# A helical minibinder against the toxin RelE

A lysine on one of the target's helices is the most distinctive residue of this site, because the starting binder reaches it with nonpolar, hydroxyl and acidic side chains at once. The target is the bacterial addiction module toxin RelE, and the binder has 73 residues in three helices. All structures and binding effects described here are predictions, and none comes from a measurement.

Target sequence: MSYKVITLSYFDKQAKRLVKKYPSLKQELISLIESLQNNPTQGVGIGNNCFKIRIAIASKGKGKRGGARIISHVHIDKEKVYLLSMYDKAEQENISDLQIKALLNLIH

Starting binder: EVDMSRHTIYFVFKVFWDSLIDILRRRARRGGERGEEELERFKKLGREFKKDPDNEELVEELKEMIRDILKDE

Computed backbone of the complex, before any changes:
């Protein structure tokens, strides 16, 4: 039994740009997607069944605090995890509630 | 049960494909004929996967190639 991981086109564009800039993110993303299928609620809860997941960027030094962030939405009843957004913490401090709600409207 | 499977391969196609092709092109410039064969094989597997994404053998071959490509990163 596993969750289906679905990525929004907004996430895809952000991820594509970041993996070109930081090649190590490719393996991190593959590992995360495999992990989410069996552990869908990773990260810190931020409301609306959304989570903020920290991903390390190897070339930026140690720790996940200075790396990338992934915003997820978990739909337990449908066993789906949606990846909404991915950003570099150095380029974007946070994601607004308004942006999250806009992305959630694209799911339904 | 699904491991690194069709699900992950779909994501790779959506997001990483161009990046993986670029890695293989760099190998081809350094490795000559062997590198060119590797690049052409990967492109062929990609085309076959698009036509038949439920083919388990294609998925396993692509998965192995993706792991190998990323090993040199």
């Amino acid at each position: 039994m596993s969750y289906k991981v679905i990525t929004l086109s907004y996430f895809d564009k952000q991820a594509k740009r970041l993996v070109k800039k930081y090649p190590s993110l490719k393996q991190e993303l593959i590992s995360l997607i495999e992990s989410l299928q069996n552990n869908p609620t990773q990260g810190v809860g931020i409301g609306n069944n959304c989570f903020k997941i920290r991903i390390a960027i190897a070339s930026k030094g140690k720790g996940k605090r200075g790396g990338a962030r992934i915003i997820s939405h978990v739909h337990i009843d449908k066993e789906k995890v949606y990846l909404l957004s991915m950003y570099d913490k150095a380029e974007q401090e946070n994601i607004s509630d308004l942006q999250i709600k806009a992305l959630l409207n694209l799911i339904h | 049960e699904v491991d690194m499977s069709r699900h992950t391969i779909y994501f790779v196609f959506k997001v990483f494909w161009d990046s993986l092709i670029d890695i293989l092109r760099r190998r081809a410039r350094r490795g000559g004929e062997r590198g060119e064969e590797e690049l052409e094989r990967f492109k062929k597997l990609g085309r076959e996967f698009k036509k038949d994404p439920d083919n388990e053998e294609l998925v396993e071959e692509l998965k192995e190639m993706i792991r190998d490509i990323l090993k040199d990163e």

The binder's helix 1 lies across target Phe11, Val19, Leu29, Ile30 and Ile33 and reaches the strand carrying Thr7. Its C-terminal end meets that lysine, target Lys26. Each variant is compared with the reference, the best design so far, and its edits are carried forward only if it becomes the new reference. Edits always refer to binder residues.

## The nonpolar patch and its borders

With phenylalanine 11 to arginine, lysine 14 to threonine and glutamate 73 to tyrosine, predicted affinity falls sharply. In the reference, binder Phe11 rests against target Thr7, Phe11, Leu29 and Ile33. Binder Lys14 bonds to target Thr7 and Asp12, and binder Glu73 pairs with target Lys26. The variant cannot be placed reliably. Putting a charge in a nonpolar patch and removing salt bridges could each be responsible.

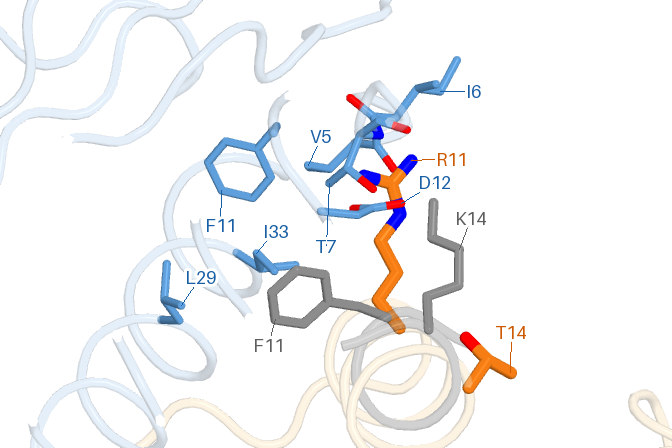
Phenylalanine 11 to arginine and lysine 14 to threonine, overlaid on the reference pose, with old side chains gray, new ones orange and target residues, including Thr7, Phe11 and Asp12, blue. Throughout, dashed lines are the polar contacts of just the one model drawn; a bond that most other predictions lack is treated as absent in the text.

The modelled grip of the variant with glutamate 1 to leucine and serine 5 to threonine loosens. Position 1 has no lasting contact either way. Binder Ser5 only grazes target Glu34, whereas Thr5 hydrogen bonds to target Glu34 and Gln37. These added bonds do not explain the decline.

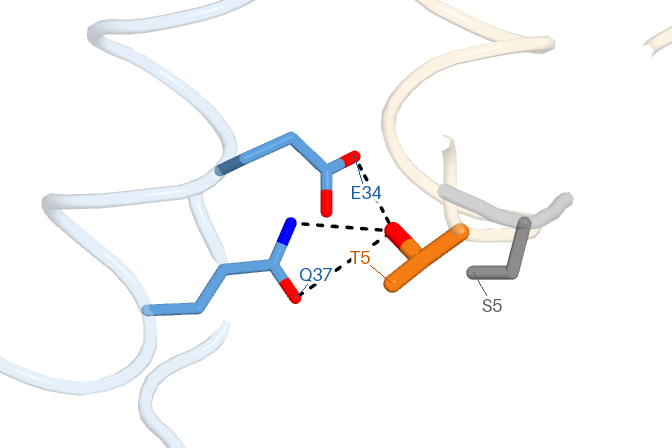
Serine 5 to threonine, beside target Glu34 and Gln37.

For the variant with valine 2 to threonine and phenylalanine 16 to tryptophan, the interface is predicted to bind far worse. Binder Val2 makes no stable contact, while Phe16 sits among target Val19, Lys26 and Ile30. The new pose is uncertain, but tryptophan's double ring may be too large for that space.

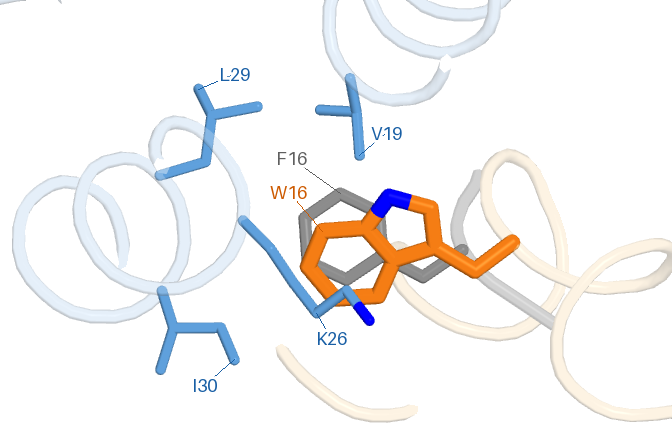
Phenylalanine 16 to tryptophan, among target Val19, Lys26, Leu29 and Ile30.

Next come phenylalanine 16 to leucine and serine 19 to alanine. The computed verdict is an improved binder, which becomes the reference. Binder Leu16 keeps the ring's partners, target Val19, Lys26 and Ile30. Binder Ala19 replaces serine's hydrogen bond to target Lys26 with nonpolar contact, a reminder that much of a lysine is hydrocarbon. Compact side chains may seat the helix better, although neither edit is tested alone.

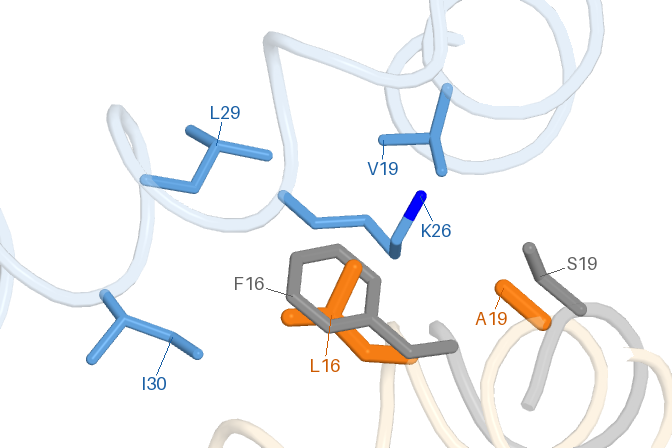
Phenylalanine 16 to leucine and serine 19 to alanine, near target Val19, Lys26 and Ile30.

## Helix 1 and the target's strands

In silico, affinity declines with histidine 7 to arginine and isoleucine 66 to alanine. Binder Arg7 still touches target Lys4 and Gln37, but loses histidine's hydrogen bond to the backbone of target Val5. It also brings a positive charge near a lysine. On helix 3, Ala66 gives up isoleucine's light contact with target Ile30. Either edit could be the cause.

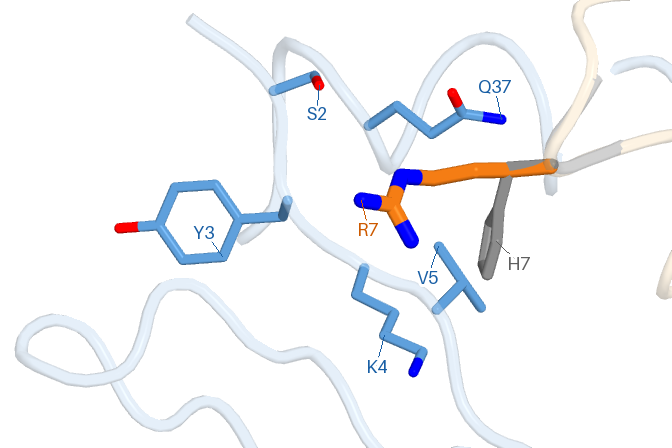
Histidine 7 to arginine, near target Lys4, Val5 and Gln37.

Threonine 8 to arginine and leucine 16 to tryptophan are expected to leave the binder much less able to bind. Binder Thr8 hydrogen bonds to target Glu34 and Gln37 and touches Ile33, a setting that may have no room for arginine. No dependable pose emerges. Both variants carrying Trp16 end this way, which suggests crowding near target Val19 and Ile30, though each has an accompanying edit.

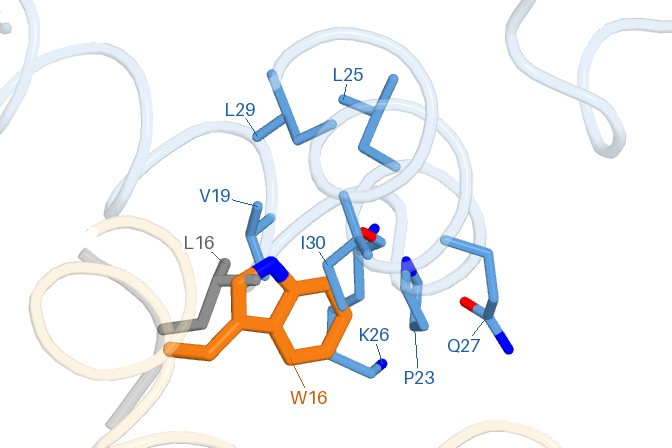
Leucine 16 to tryptophan, overlaid on the reference pose near target Val19, Lys26 and Ile30.

With methionine 4 to serine and valine 15 to tyrosine, affinity will probably drop steeply. Binder Met4 brushes target Ile30 and Glu34, and Val15 lightly meets target Thr7, Asp12, Ala15 and Lys16. The variant has no trustworthy placement. A light contact need not mean spare room, and tyrosine may wedge the helix away from the target.

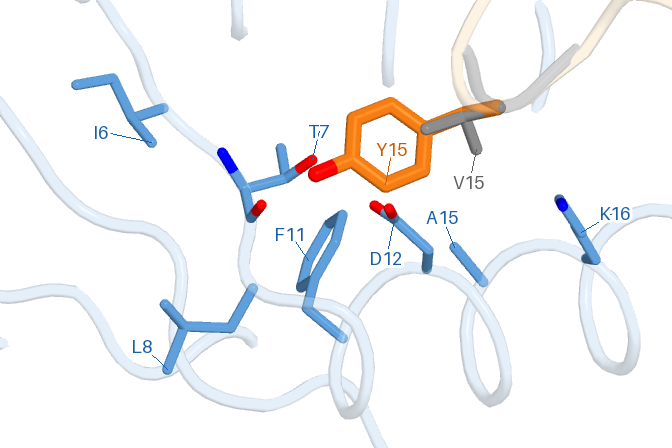
Valine 15 to tyrosine, overlaid on the reference pose near target Thr7, Asp12, Ala15 and Lys16.

The predicted grip of the variant with glutamate 1 to serine, histidine 7 to aspartate and isoleucine 23 to alanine tightens, making it the reference. Position 1 stays out of contact. Binder Asp7 only skims target Lys4 and Gln37, and Ala23 loses isoleucine's contact with target Lys26, which binder Leu20 now touches. The contacts offer no clear explanation, though an acid near target Lys4 may be electrostatically helpful.

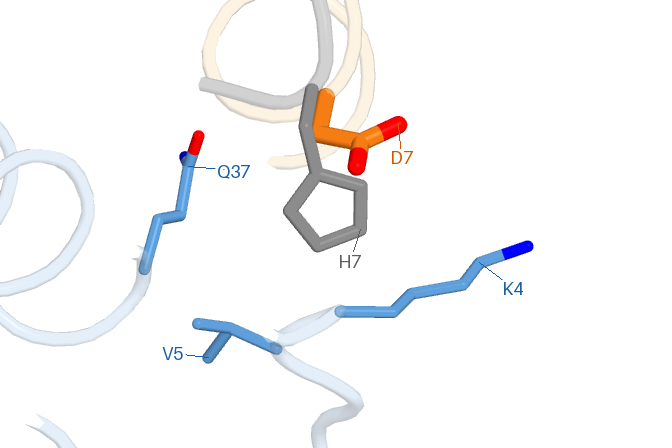
Histidine 7 to aspartate, near target Lys4, Val5 and Gln37.

## Around target Lys26, Ile30 and Glu34

For the variant with alanine 19 to valine, isoleucine 66 to alanine and glutamate 73 to aspartate, the modelled interface binds much worse. Binder Val19 adds contact with target Val19, but Ala66 no longer reaches target Ile30. The shorter binder Asp73 loses the salt bridge to target Lys26, so keeping a charge does not guarantee keeping its reach. Binder Thr8 also loses its hydrogen bond to target Gln37.

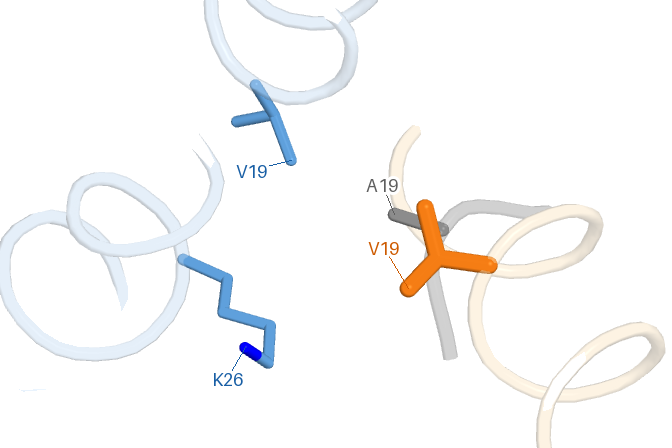
Alanine 19 to valine, beside target Val19 and Lys26.

The following variant carries methionine 4 to tyrosine and leucine 20 to phenylalanine. The predicted verdict is a better binder, and it takes over as the reference. Binder Tyr4 lies against target Ile30 and Glu34, which methionine only brushed. Binder Phe20 keeps target Lys26 and adds Ile30, while binder Asp22 gains a salt bridge to target Lys20. Both rings plausibly help by covering the nonpolar Ile30.

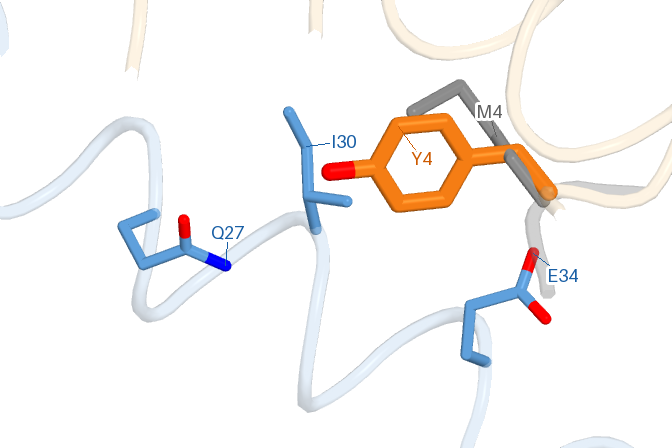
Methionine 4 to tyrosine, near target Gln27, Ile30 and Glu34.

Computed affinity declines greatly with serine 5 to asparagine and valine 15 to alanine. In the current reference, binder Ser5 hydrogen bonds to target Glu34 and Gln37, and Asn5 loses those bonds. Binder Ala15 still touches target Asp12, but the pose shifts. Binder Tyr4 leaves target Ile30 and Glu34, and Thr8 loses its bond to Glu34, suggesting that these N-terminal contacts support one another.

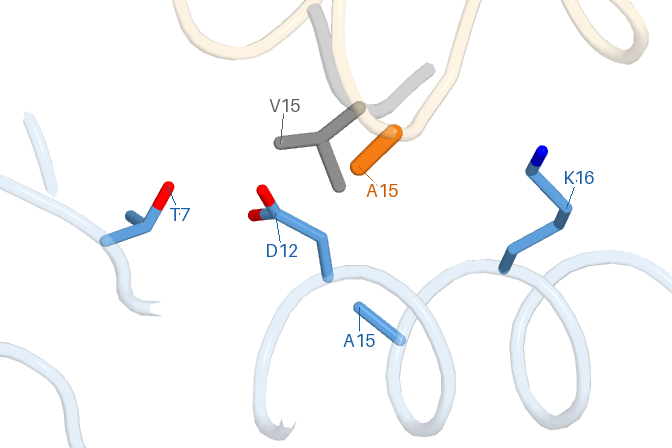
Valine 15 to alanine, near target Thr7, Asp12, Ala15 and Lys16.

## The outer helices and the rim of the site

Glutamate 33 to proline, glutamate 40 to arginine and aspartate 72 to asparagine are expected to leave the binder about as able to bind as before. None of these positions, in helices 2 and 3, holds a contact with the target before or after. That probably explains the tolerance, and the reference stays.

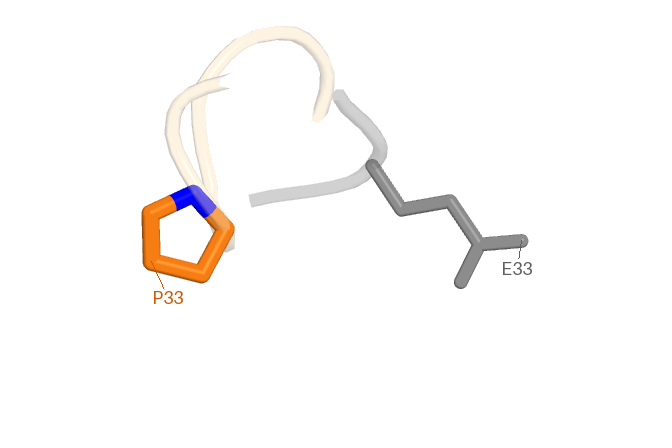
Glutamate 33 to proline, with the old binder overlaid on the new pose and no target residue close enough to draw.

Given alanine 19 to leucine and phenylalanine 20 to tryptophan, affinity will probably decrease a great deal. Binder Leu19 keeps target Val19 but trades Lys26 for Lys20. Binder Trp20 loses both of phenylalanine's partners, target Lys26 and Ile30. Binder Leu16 also parts from target Ile30, and Asp22 loses its salt bridge. The added bulk seems to disturb this whole stretch of helix 1.

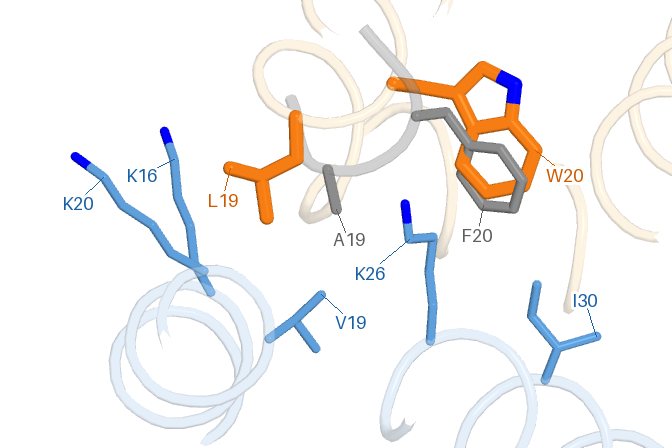
Alanine 19 to leucine and phenylalanine 20 to tryptophan, near target Val19, Lys20, Lys26 and Ile30.

The computed grip of the variant with lysine 14 to histidine and isoleucine 66 to arginine loosens drastically. Binder Lys14 hydrogen bonds to the side chain and backbone of target Thr7 and pairs with Asp12. Histidine, shorter and mostly neutral, is unlikely to do the same. Binder Arg66 could also bring charge near target Ile30. With no credible pose, both explanations remain inferences.

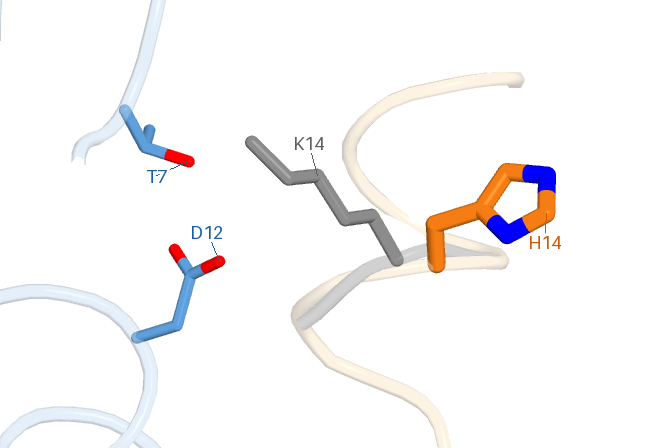
Lysine 14 to histidine, overlaid on the reference pose beside target Thr7 and Asp12.

## Helix 3 and its neighbors at the interface

For the variant with serine 5 to asparagine, leucine 70 to methionine and glutamate 73 to phenylalanine, predicted binding is far weaker. Binder Asn5 again loses the bonds to target Glu34 and Gln37. Binder Met70 keeps target Gln27 but exchanges Lys26 for Ile30. Binder Phe73 still touches target Lys26 but cannot form a salt bridge. Polar contacts thus disappear at both ends of the chain.

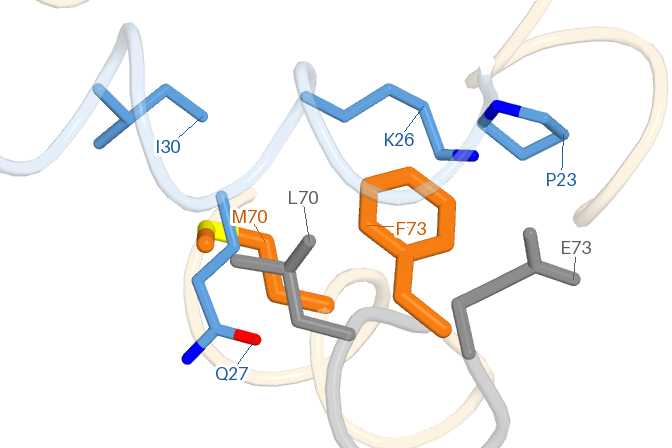
Leucine 70 to methionine and glutamate 73 to phenylalanine, near target Lys26, Gln27 and Ile30.

Now consider aspartate 22 to glycine and glutamate 73 to arginine. The modelled verdict is a severely impaired binder. The old acids pair with target Lys20 and Lys26 respectively, and neither replacement keeps a contact. Arginine probably repels the lysine that glutamate attracted, while glycine may also destabilize helix 1.

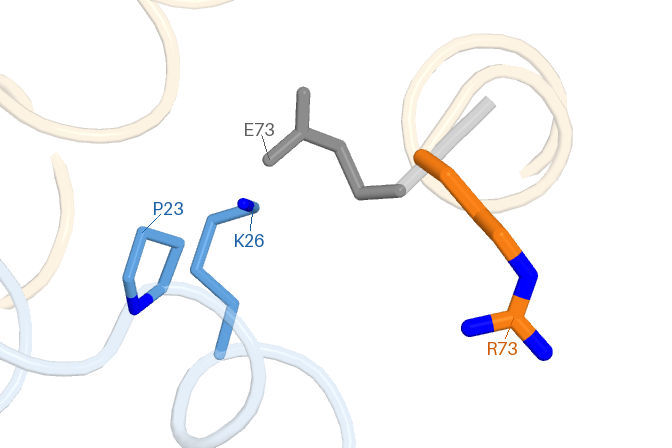
Glutamate 73 to arginine, near target Pro23 and Lys26.

In silico, affinity falls far below the reference with valine 12 to threonine and isoleucine 66 to glutamine. Binder Thr12 only grazes target Ile30, which valine met squarely, while Gln66 makes fuller contact with it than isoleucine did. Both edits put polar groups beside a hydrocarbon, which may be costly. Binder Thr8 and Asp22 also lose their bonds to target Glu34 and Lys20.

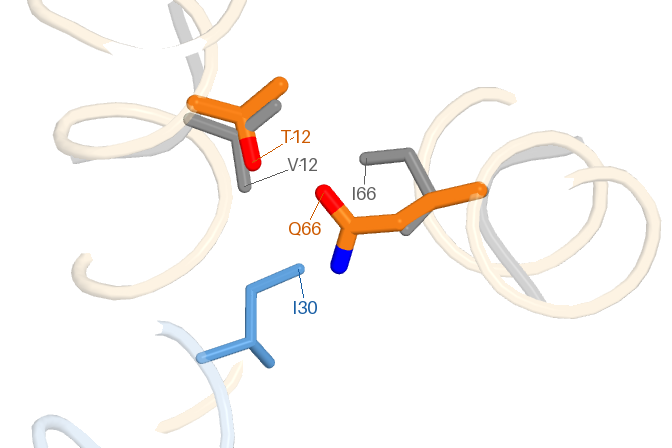
Valine 12 to threonine and isoleucine 66 to glutamine, around target Ile30.

Arginine 26 to lysine, valine 59 to isoleucine and glutamate 64 to valine are predicted to leave binding about the same, so the reference stands. Binder Arg26 lies close to the like-charged target Lys26, whereas its replacement merely brushes target Pro23. Any relief of repulsion appears too small to matter. Binder positions 59 and 64 remain out of contact.

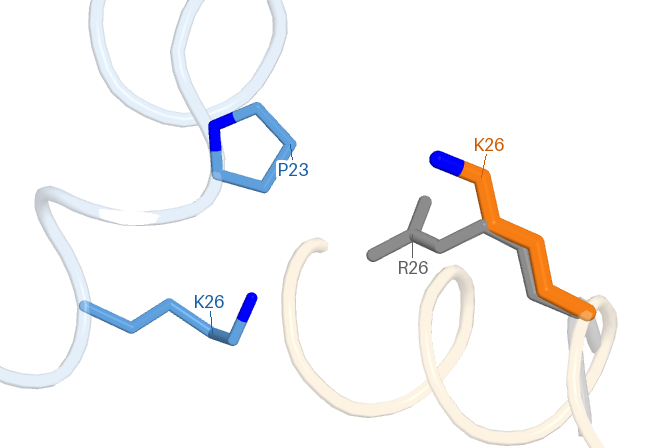
Arginine 26 to lysine, near target Pro23 and Lys26.

## What the site asks of a binder

The best design overall is the variant that introduces Tyr4 and Phe20. It also carries Ser1, Asp7, Leu16, Ala19 and Ala23. It is predicted to bind far better than the starting binder, and its interface is modelled with confidence.

Final binder: SVDYSRDTIYFVFKVLWDAFIDALRRRARRGGERGEEELERFKKLGREFKKDPDNEELVEELKEMIRDILKDE

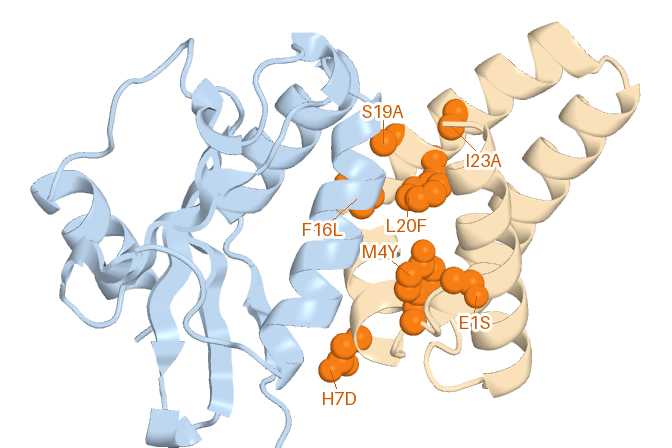
The whole final complex, with the target pale blue, the binder pale orange and side chains that differ from the start as orange spheres.

Because the edits come in groups, preferences at single positions are inferences. The predictions favor a closely fitted nonpolar center. Binder Phe11 covers target Leu29 and Ile33, while binder Tyr4, Val12, Leu16 and Phe20 surround target Ile30. Modest side chains suit the neighboring binder positions, with valine at 15, alanine at 19 and isoleucine at 66.

Around that center, the predictions favor complementary polar groups. Binder Ser5 and Thr8 hydrogen bond to target Glu34 and Gln37, and binder Lys14 engages target Thr7 and Asp12. Binder Asp7, Asp22 and Glu73 pair with target Lys4, Lys20 and Lys26 respectively, with binder Leu70 also resting against Lys26.

The predictions argue against tryptophan at binder positions 16 and 20, extra bulk at 15 and 19, and polar replacements at 11, 12 and 66. They also disfavor asparagine at 5, losing the lysine at 14, and shortening, neutralizing or reversing the acid at 73.